# Design review: an antibody Fv against a toxin-antitoxin protein

The target is a toxin-antitoxin protein from Bacteria candidate phyla, and the sequence shown may be only one of its domains. The binder is an antibody Fv, a VH paired with a VL. No binding measurement informs anything here: every structure and every effect described is a prediction.

Target sequence: MLKRFDEWNELKKNLQKYSMPPYFKPREIWWCHLGSNIGFEQDGKGADFARPVLVLNSYNRNIFLAVPLSSKIKPDNFYYKKIKYSNNRYSVIISQIRLLDSKRLIRKITTLDKKQFEEVRNCVKAII

Starting design, VH then VL: VH: EVQLQQSGAELVKPGASVKLSCKASGYTFTGAAYHWVKQRPGRGLEWIGRIRAFDDDIKYNLKFKSKATLTVDKPSSTAYMQLSSLTSEDSAVYYCARDYLQTPYAEFYWGQGTTLTVSS VL: QAVVTQESALTTSPGETVTLTCRSSTGAVTSYNQPNWVQEKPRHLFTGLIGGTSYRVPGVPARFSGSLIGNKAALTITGAQTEDEAIYFCALEDNGLLVFGGGTKLTVL

This is the structural model for those sequences.
């Protein structure tokens, strides 16, 4: 129940000062400072509050729509979609879709293949 | 088990080119970036550049941009660095280091190094 | 391009705590610089220790820790051992480019 809000707030202040965020494109999977959030909203893990996210769409140089990933595999349904990259399986958490700023991006992991990306996009469309 | 096996020592003449290799095993090759580092006695480490295996994206240290060319061969799980127009200043030990992208920050695994001697 | 500065040499004794530092010429070291620490032992044996300020690479002994102290990245060895005698390099990312420090020779007497 206790969340590290104060630690996240300090990292957040440092991220705000970041002047050269990376470029990003749809289909890319990135480590992302997801932070410490409220209730059942998805958190990042570890000292850097980090979690992989899949970029669904970019709106400009700074803002993108994303869904977080989990290594805890869930059956496919309206809220979860299994994907695979780099010989590992992950669940995309469709219901945790977020608008994020590129200052949160840490490093690029890979680019999801077009077939799997379209499947995820369709899952997102189905719940909105 | 992670392994990076670098090619053997090279003795070359000034003006020639050389291609150094770094063969990876024990993990998915495209899950990493490969850094190249130069070490001369008493001069510490110089970062040359890195290449990401999944998209061939390259970053170079400006000092080496016209000297080094980084490539990967996915089928053989091998990273390469070509050094051109060799001079005695290029005599050094060269390392490849694997930067594992499945962690939020670099998890480096270093190769054993390749000694390059450019005889003038 | 940034210049990354480390102590040239430090001496410690077994069981002591020692801290190595890493400073950037362009300003305070932050998590943006993604500090990295690597150990060089004889016969060109390089081992990654710390990434991203404080991430300990799996298999690295718990006595090694990374942090930010003041405006610098720091590597602390709590309870140094004779096998820790080595050269320690830090690396900082600056504008997408990696820059190594000059290295610190740690002697454990």
């Amino acid at each position: 129940m206790l969340k590290r809000f104060d630690e996240w707030n300090e990292l957040k202040k440092n991220l705000q000062k970041y002047s050269m965020p990376p470029y990003f494109k749809p289909r890319e999977i990135w480590w992302c400072h997801l932070g410490s959030n409220i209730g059942f909203e998805q958190d990042g893990k570890g000292a850097d509050f980090a979690r992989p996210v899949l970029v669904l769409n970019s709106y400009n140089r700074n803002i993108f729509l994303a869904v977080p990933l989990s290594s805890k595999i869930k059956p496919d349904n309206f809220y979860y979609k299994k994907i695979k990259y780099s010989n590992n399986r992950y669940s995309v958490i469709i219901s945790q879709i977020r608008l994020l700023d590129s200052k949160r991006l840490i490093r690029k992991i890979t680019t999801l293949d077009k077939k799997q990306f379209e499947e995820v996009r369709n899952c997102v469309k189905a719940i909105i | 088990e992670v392994q990076l096996q670098q090619s053997g020592a090279e003795l070359v003449k000034p003006g020639a080119s050389v291609k150094l290799s770094c063969k990876a095993s024990g993990y998915t090759f495209t899950g990493a970036a490969y850094h190249w580092v130069k070490q001369r006695p008493g001069r510490g480490l110089e970062w040359i550049g890195r290449i990401r295996a999944f998209d061939d994206d390259i970053k170079y240290n400006l000092k080496f941009k016209s000297k080094a060319t980084l490539t990967v061969d996915k089928p053989s799980s091998t990273a390469y660095m070509q050094l051109s127009s060799l001079t005695s200043e290029d005599s050094a030990v060269y390392y490849c280091a694997r930067d594992y992208l499945q962690t939020p920050y670099a998890e480096f695994y270093w190769g054993q190094g390749t000694t390059l001697t450019v005889s003038s | 391009q940034a210049v990354v500065t480390q102590e040239s040499a430090l001496t410690t004794s077994p069981g002591e705590t020692v801290t190595l530092t890493c400073r950037s010429s362009t300003g305070a070291v932050t998590s943006y610089n993604q500090p990295n620490w690597v150990q060089e032992k004889p016969r060109h044996l390089f081992t990654g220790l710390i990434g991203g300020t404080s991430y300990r690479v799996p298999g690295v002994p718990a006595r090694f820790s990374g942090s930010l102290i003041g405006n610098k990245a720091a590597l602390t060895i709590t309870g140094a051992q004779t096998e820790d005698e080595a050269i320690y390099f830090c690396a900082l990312e600056d504008n997408g480019l990696l820059v190594f420090g000059g290295g610190t020779k740690l002697t454990v007497l």

Residues are numbered sequentially along each chain, not by an antibody scheme.

The site poses a mixed chemical problem. One target strand carries two basic residues side by side, Arg107 and Lys108, followed by Ile109, Thr110 and Thr111. Next to it lies a more apolar area formed by Trp31, Ala50 and Ile106, with the acidic Asp48 close by. A separate loop, Tyr18 to Tyr23, offers a tyrosine and two prolines. A binder therefore has to satisfy positive charge, cover greasy surface and use exposed strand backbone, all within one footprint.

In the starting model, VH does most of this work. Asp99 and Asp55 form salt bridges with target Arg107 and Lys108, while CDR-H3 runs along Trp31 and Ile106. VL reaches the Tyr18 loop through Tyr32. This design is the first baseline.

## 1. VH Tyr105Asp

This mutant swaps the tyrosine at VH 105, in CDR-H3, for aspartate. It is less likely to bind than the baseline, by the model, so the starting design stays in place. Tyr105 hydrogen-bonds to target Asp48 and lies against Asp48 and Ile106, while its backbone bonds to Arg107. Asp105 keeps only that backbone bond and brings a negative charge close to Asp48. Repulsion between the two acids is a likely reason for the drop.

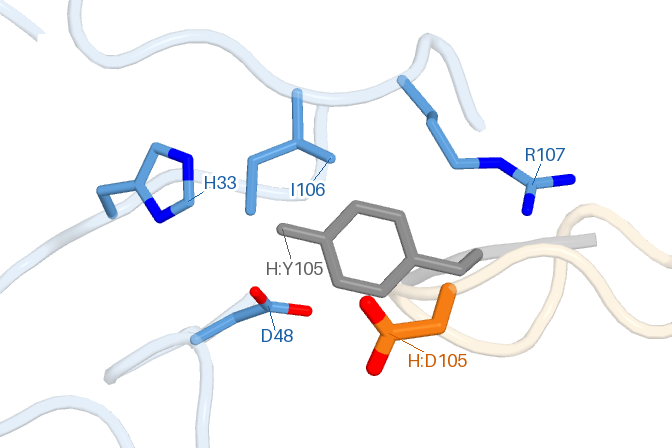
VH Tyr105Asp, with the old side chain in gray, the new one in orange and target residues His33, Asp48, Ile106 and Arg107 in blue. Here and below, any dashes link polar atoms that lie close in one sampled model; the discussion ignores those that don't recur across predictions.

## 2. VL Thr30Asn

The next swap replaces threonine with asparagine at VL 30, in CDR-L1. Predicted binding is stronger, and the mutant becomes the new baseline. Thr30 has no lasting contact with the target in the model. Asn30 rests against target Tyr18, and neighboring VL Tyr32 also comes to touch Ser19. The longer polar side chain probably helps simply by reaching a surface that threonine leaves uncovered.

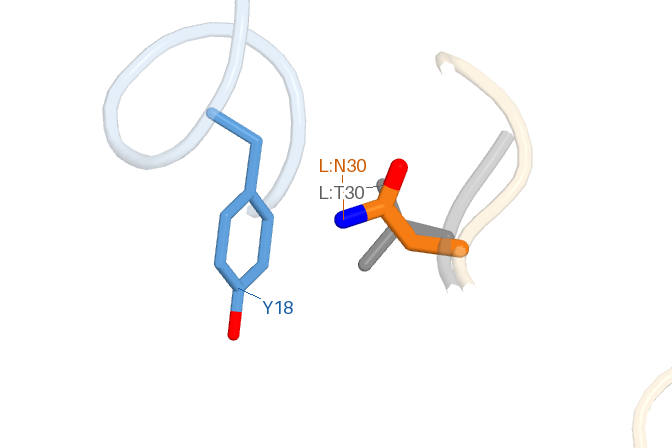
VL Thr30Asn, shown with target residue Tyr18.

## 3. VH Arg52Asn

Here the arginine at VH 52, in CDR-H2, becomes asparagine. The mutant ranks higher than the baseline and replaces it. Arg52 lies along target Lys108, placing two positive charges near each other. Asn52 instead makes a side-chain hydrogen bond to the backbone of Ile109. Around it, the VH Thr30 backbone gains a bond to Ser86, and Phe54 leaves Lys108 and Ile109 but meets Tyr85. Removing the like charge plausibly accounts for at least part of the predicted gain.

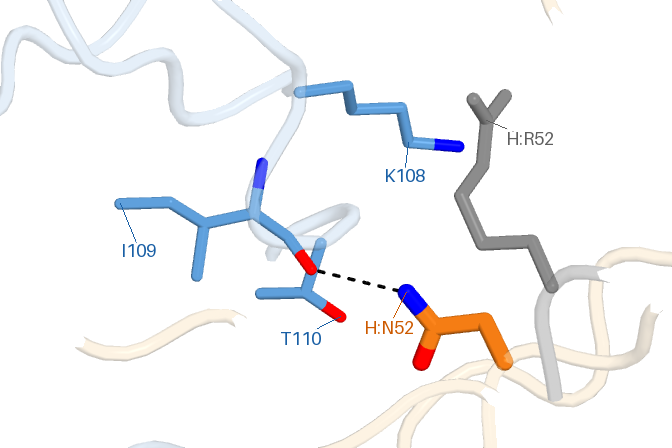
VH Arg52Asn, shown with target residues Lys108, Ile109 and Thr110.

## 4. VH Leu101Lys

This mutant carries lysine in place of leucine at VH 101, in CDR-H3. Its computed binding is essentially level with the baseline, which is kept. Leu101 bonds to target Trp31 through its backbone and touches Ile109 with its side chain. Lys101 preserves both contacts and adds one with Arg107, although the two positive charges sit close together. VH Asn52 also loses its hydrogen bond to Ile109. Lysine's long hydrocarbon stretch may offset the cost of its charge.

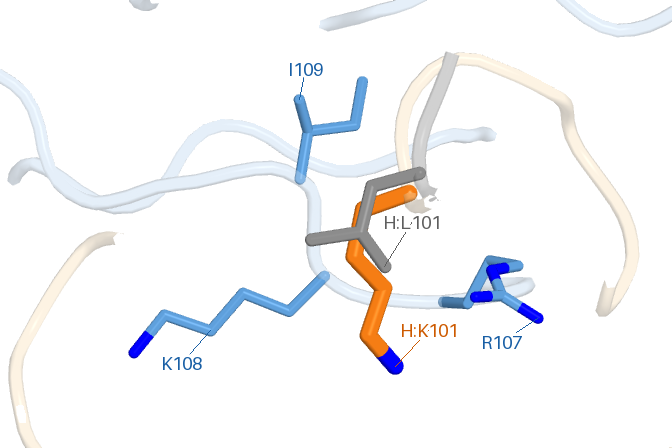
VH Leu101Lys, shown with target residues Arg107, Lys108 and Ile109.

## 5. VL Tyr32Lys

At VL 32, in CDR-L1, tyrosine gives way to lysine. The modelled interaction gets weaker, and the baseline stands. Tyr32 spreads over target Tyr18, Ser19, Met20, Pro21, Pro22 and Lys103, and its side chain hydrogen-bonds to the backbone of Lys103. Lys32 keeps that bond and adds one to the backbone of Leu105, but of the surface contacts only Tyr18 remains. The likely cost is the loss of a broad aromatic ring from a loop rich in proline and tyrosine.

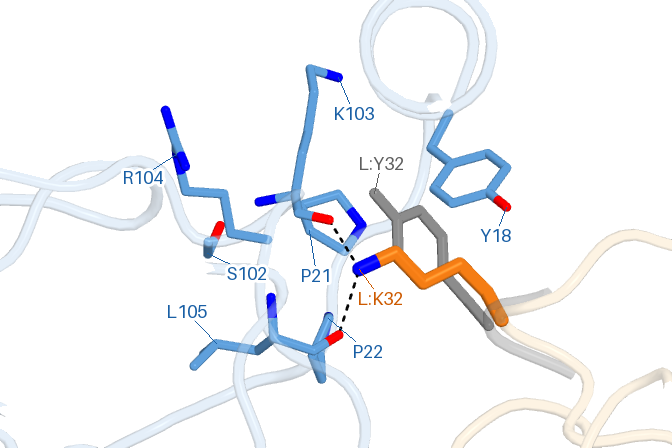
VL Tyr32Lys, shown with target residues Tyr18, Pro21, Pro22, Ser102, Lys103, Arg104 and Leu105.

## 6. VL Gln34Phe

This swap puts phenylalanine where VL has glutamine at position 34, also in CDR-L1. The mutant is about as likely to bind as the baseline, by the model, and is not carried forward. The Gln34 side chain hydrogen-bonds to the backbone of target Ile106. Phe34 cannot make that bond and lies against Arg107 instead, while VH Tyr105 loses its contact with Ile106. A new aromatic contact seems to compensate roughly for the lost polar one.

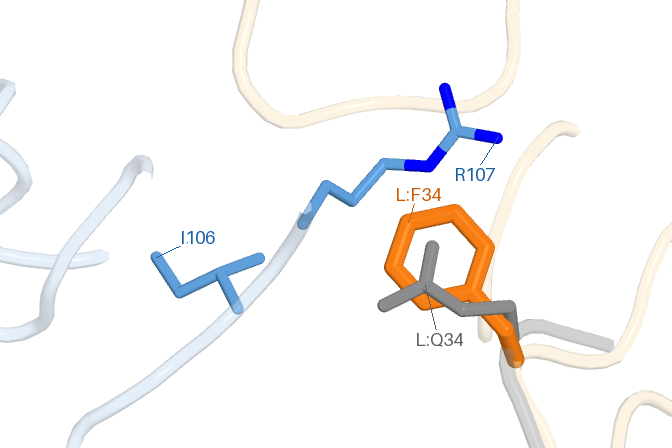
VL Gln34Phe, shown with target residues Ile106 and Arg107.

## 7. VH Asn52Asp

VH 52 changes again, this time from the baseline's asparagine to aspartate. Predicted binding is weaker, and Asn52 is retained. The hydrogen bond from Asn52 to the backbone of target Ile109 disappears, leaving Asp52 with only marginal contact to Ile109 and Thr110. An acid near Lys108 might look attractive, yet the model shows no salt bridge. Losing the amide's hydrogen bond is the simplest explanation.

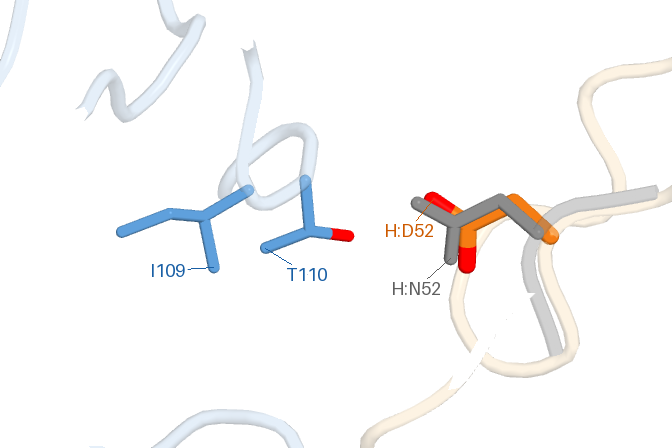
VH Asn52Asp, shown with target residues Ile109 and Thr110.

## 8. VH Pro104Leu

The proline at VH 104, in CDR-H3, is exchanged for leucine. Computed binding barely moves, so the baseline remains. Pro104 covers target Trp31, Ala50 and Ile106. Leu104 covers all three, touches Asp48 as well, and gains a backbone bond to Arg107; VH Tyr100 and Thr103 also pick up bonds to Arg107. Both side chains are apolar, which fits the similar ranking, but the contacts do not explain why the additional bonds bring no predicted gain.

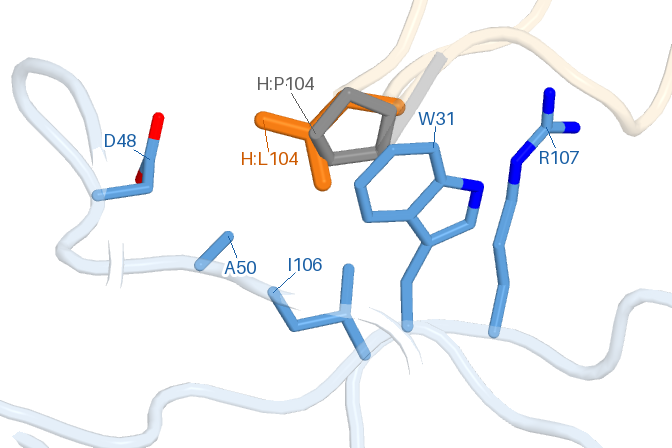
VH Pro104Leu, shown with target residues Trp31, Asp48, Ala50, Ile106 and Arg107.

## 9. VH Leu101Phe

VH 101 is revisited, with phenylalanine replacing leucine. This mutant ranks far lower than the baseline, which stays. Phe101 keeps the backbone bond to target Trp31 but loses the side-chain contact with Ile109. The disturbance spreads: the VH Thr30 backbone no longer bonds to Ser86, and Asp55 loses its bond to the backbone of Thr111. The bulky, rigid ring probably fits poorly in a place that accepts leucine and the more flexible lysine.

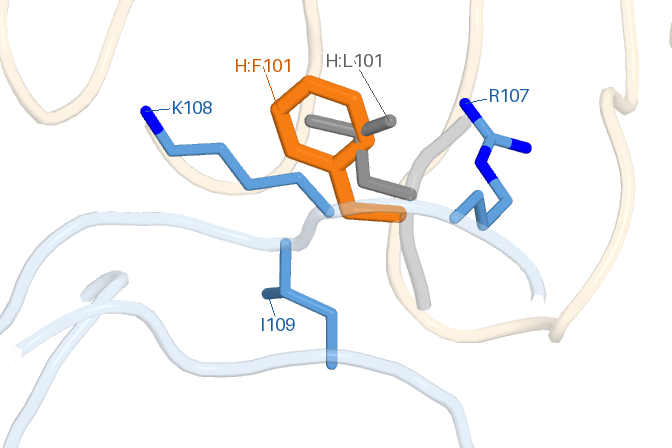
VH Leu101Phe, shown with target residues Arg107, Lys108 and Ile109.

## 10. VH Pro104Glu

Now glutamate takes the place of proline at VH 104. The mutant is less likely to bind, by the model, and the baseline is unchanged. Glu104 still touches target Trp31 and Ile106 but gives up Ala50. It gains the same backbone bond to Arg107 as leucine does, with the same extra bonds from VH Tyr100 and Thr103. Since those bonds accompany both swaps, the likelier problem is a charged side chain against mostly apolar surface.

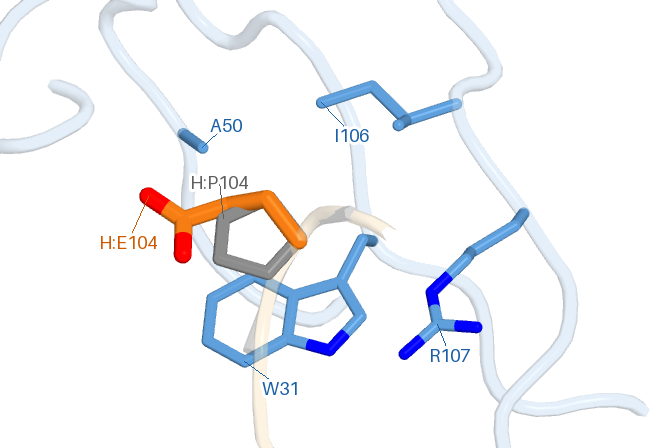
VH Pro104Glu, shown with target residues Trp31, Ala50, Ile106 and Arg107.

## 11. VH Phe54Trp with VH Ala106Pro

This mutant combines two swaps: phenylalanine to tryptophan at VH 54, in CDR-H2, and alanine to proline at VH 106, in CDR-H3. Together they give stronger predicted binding and a new baseline. Trp54 retains Phe54's contacts with target Tyr85, Ser86 and Thr110 and adds Asn87. Pro106 rests on Arg107, which Ala106 scarcely meets. The backbones of VH Tyr100, Thr103 and Pro104 now bond to Arg107, though Asp55 loses its salt bridge with Lys108. Greater apolar coverage may explain the gain, but the two contributions cannot be separated.

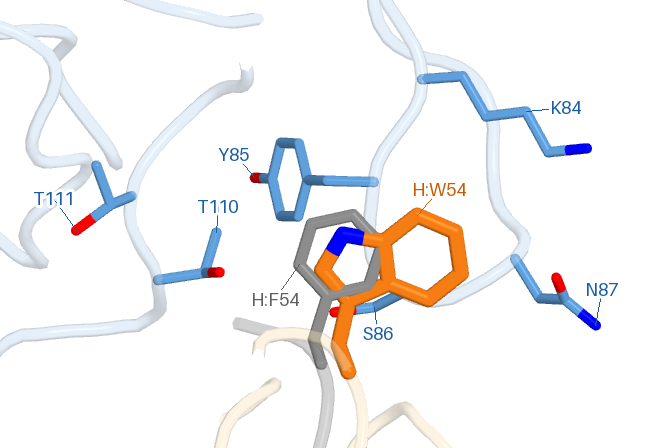
VH Phe54Trp and Ala106Pro, shown with target residues Lys84, Tyr85, Ser86, Asn87, Thr110 and Thr111.

## 12. VH Tyr100Glu

In this mutant, glutamate replaces tyrosine at VH 100, in CDR-H3. The predicted ranking is practically unchanged, and the baseline is kept. Tyr100 meets the target through a backbone bond to Arg107, and Glu100 makes the same bond. With the contact coming from the backbone, it makes sense that the side chain can change at little predicted cost.

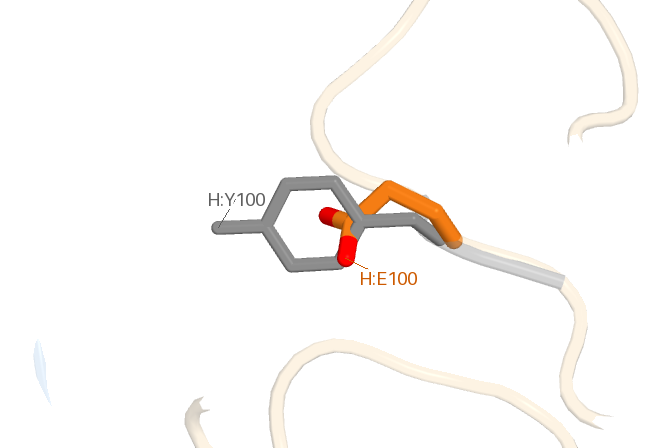
VH Tyr100Glu, with no target residue close enough to be drawn.

## 13. VH Tyr100Thr

The same tyrosine is swapped for threonine. This time computed binding goes down, and Tyr100 stays. Thr100 loses the backbone bond to target Arg107 and gains nothing in return. Farther away, VH Trp54 parts from Thr110 and VL Ser31 from Tyr18. The missing bond is a plausible cause, but the contacts do not show why threonine loses it when glutamate does not.

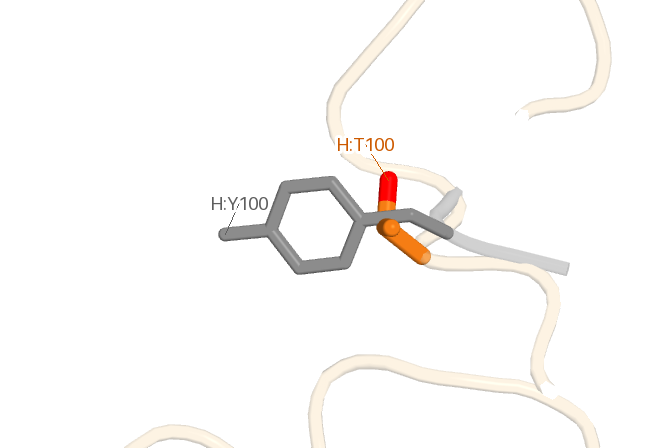
VH Tyr100Thr, with no target residue close enough to be drawn.

## 14. VH Thr30Val

Valine stands in for threonine at VH 30, in CDR-H1. The modelled interaction is neither clearly stronger nor clearly weaker, so the baseline holds. Thr30 touches target Ser86 and bonds to it through its backbone. Val30 loses that bond but touches both Ser86 and Asn87. The added contact may balance the lost one.

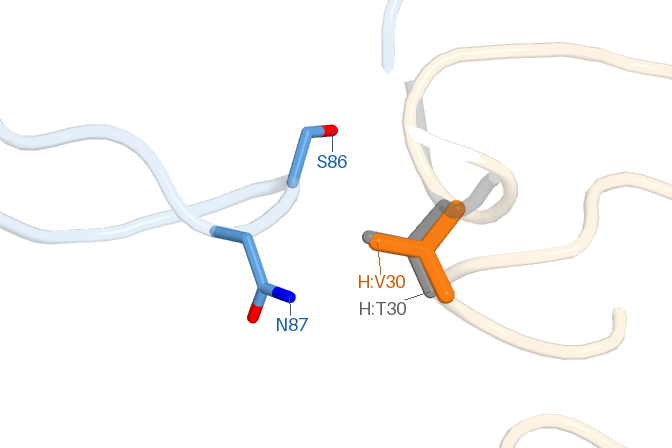
VH Thr30Val, shown with target residues Ser86 and Asn87.

## The best design

The overall best is the mutant from trial 11, which carries VL Thr30Asn and VH Arg52Asn, Phe54Trp and Ala106Pro. It ranks far higher than the starting design, by the model, and its predicted interface is confident.

Final design, VH then VL: VH: EVQLQQSGAELVKPGASVKLSCKASGYTFTGAAYHWVKQRPGRGLEWIGRINAWDDDIKYNLKFKSKATLTVDKPSSTAYMQLSSLTSEDSAVYYCARDYLQTPYPEFYWGQGTTLTVSS VL: QAVVTQESALTTSPGETVTLTCRSSTGAVNSYNQPNWVQEKPRHLFTGLIGGTSYRVPGVPARFSGSLIGNKAALTITGAQTEDEAIYFCALEDNGLLVFGGGTKLTVL

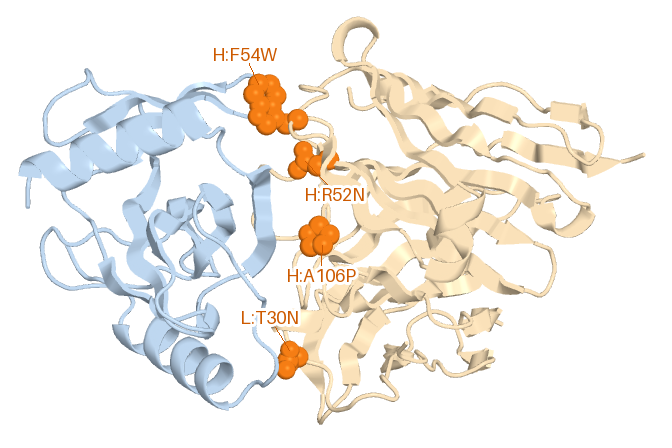
The whole final complex, with the target in pale blue, the binder in pale orange and the side chains that differ from the start as orange spheres.

## What this target wants from a binder

The predictions favor a CDR-H3 that follows target Arg107 closely without crowding the strand. VH Asp99 supplies a salt bridge there, though no swap tests it. At VH 100, tyrosine and glutamate rank alike and threonine lower, in step with the backbone bond to Arg107. At VH 101, leucine or lysine is tolerated, while phenylalanine is best avoided. VH 104 favors an apolar residue, proline or leucine, over glutamate. VH 105 favors tyrosine; an acid there faces target Asp48.

In CDR-H2, VH 52 favors a small neutral amide over either arginine or aspartate. Tryptophan at VH 54 and proline at VH 106 are favored as a pair, with their separate merits unknown. VH 30 accepts threonine or valine.

For VL, the predictions favor asparagine at 30 and a broad aromatic tyrosine at 32, both facing the Tyr18 loop, with lysine at 32 a poor substitute. VL 34 accepts glutamine or phenylalanine. Overall, the model rewards neutral or apolar side chains that match their local surface, and penalizes an acid beside Asp48 and a bulky ring at VH 101.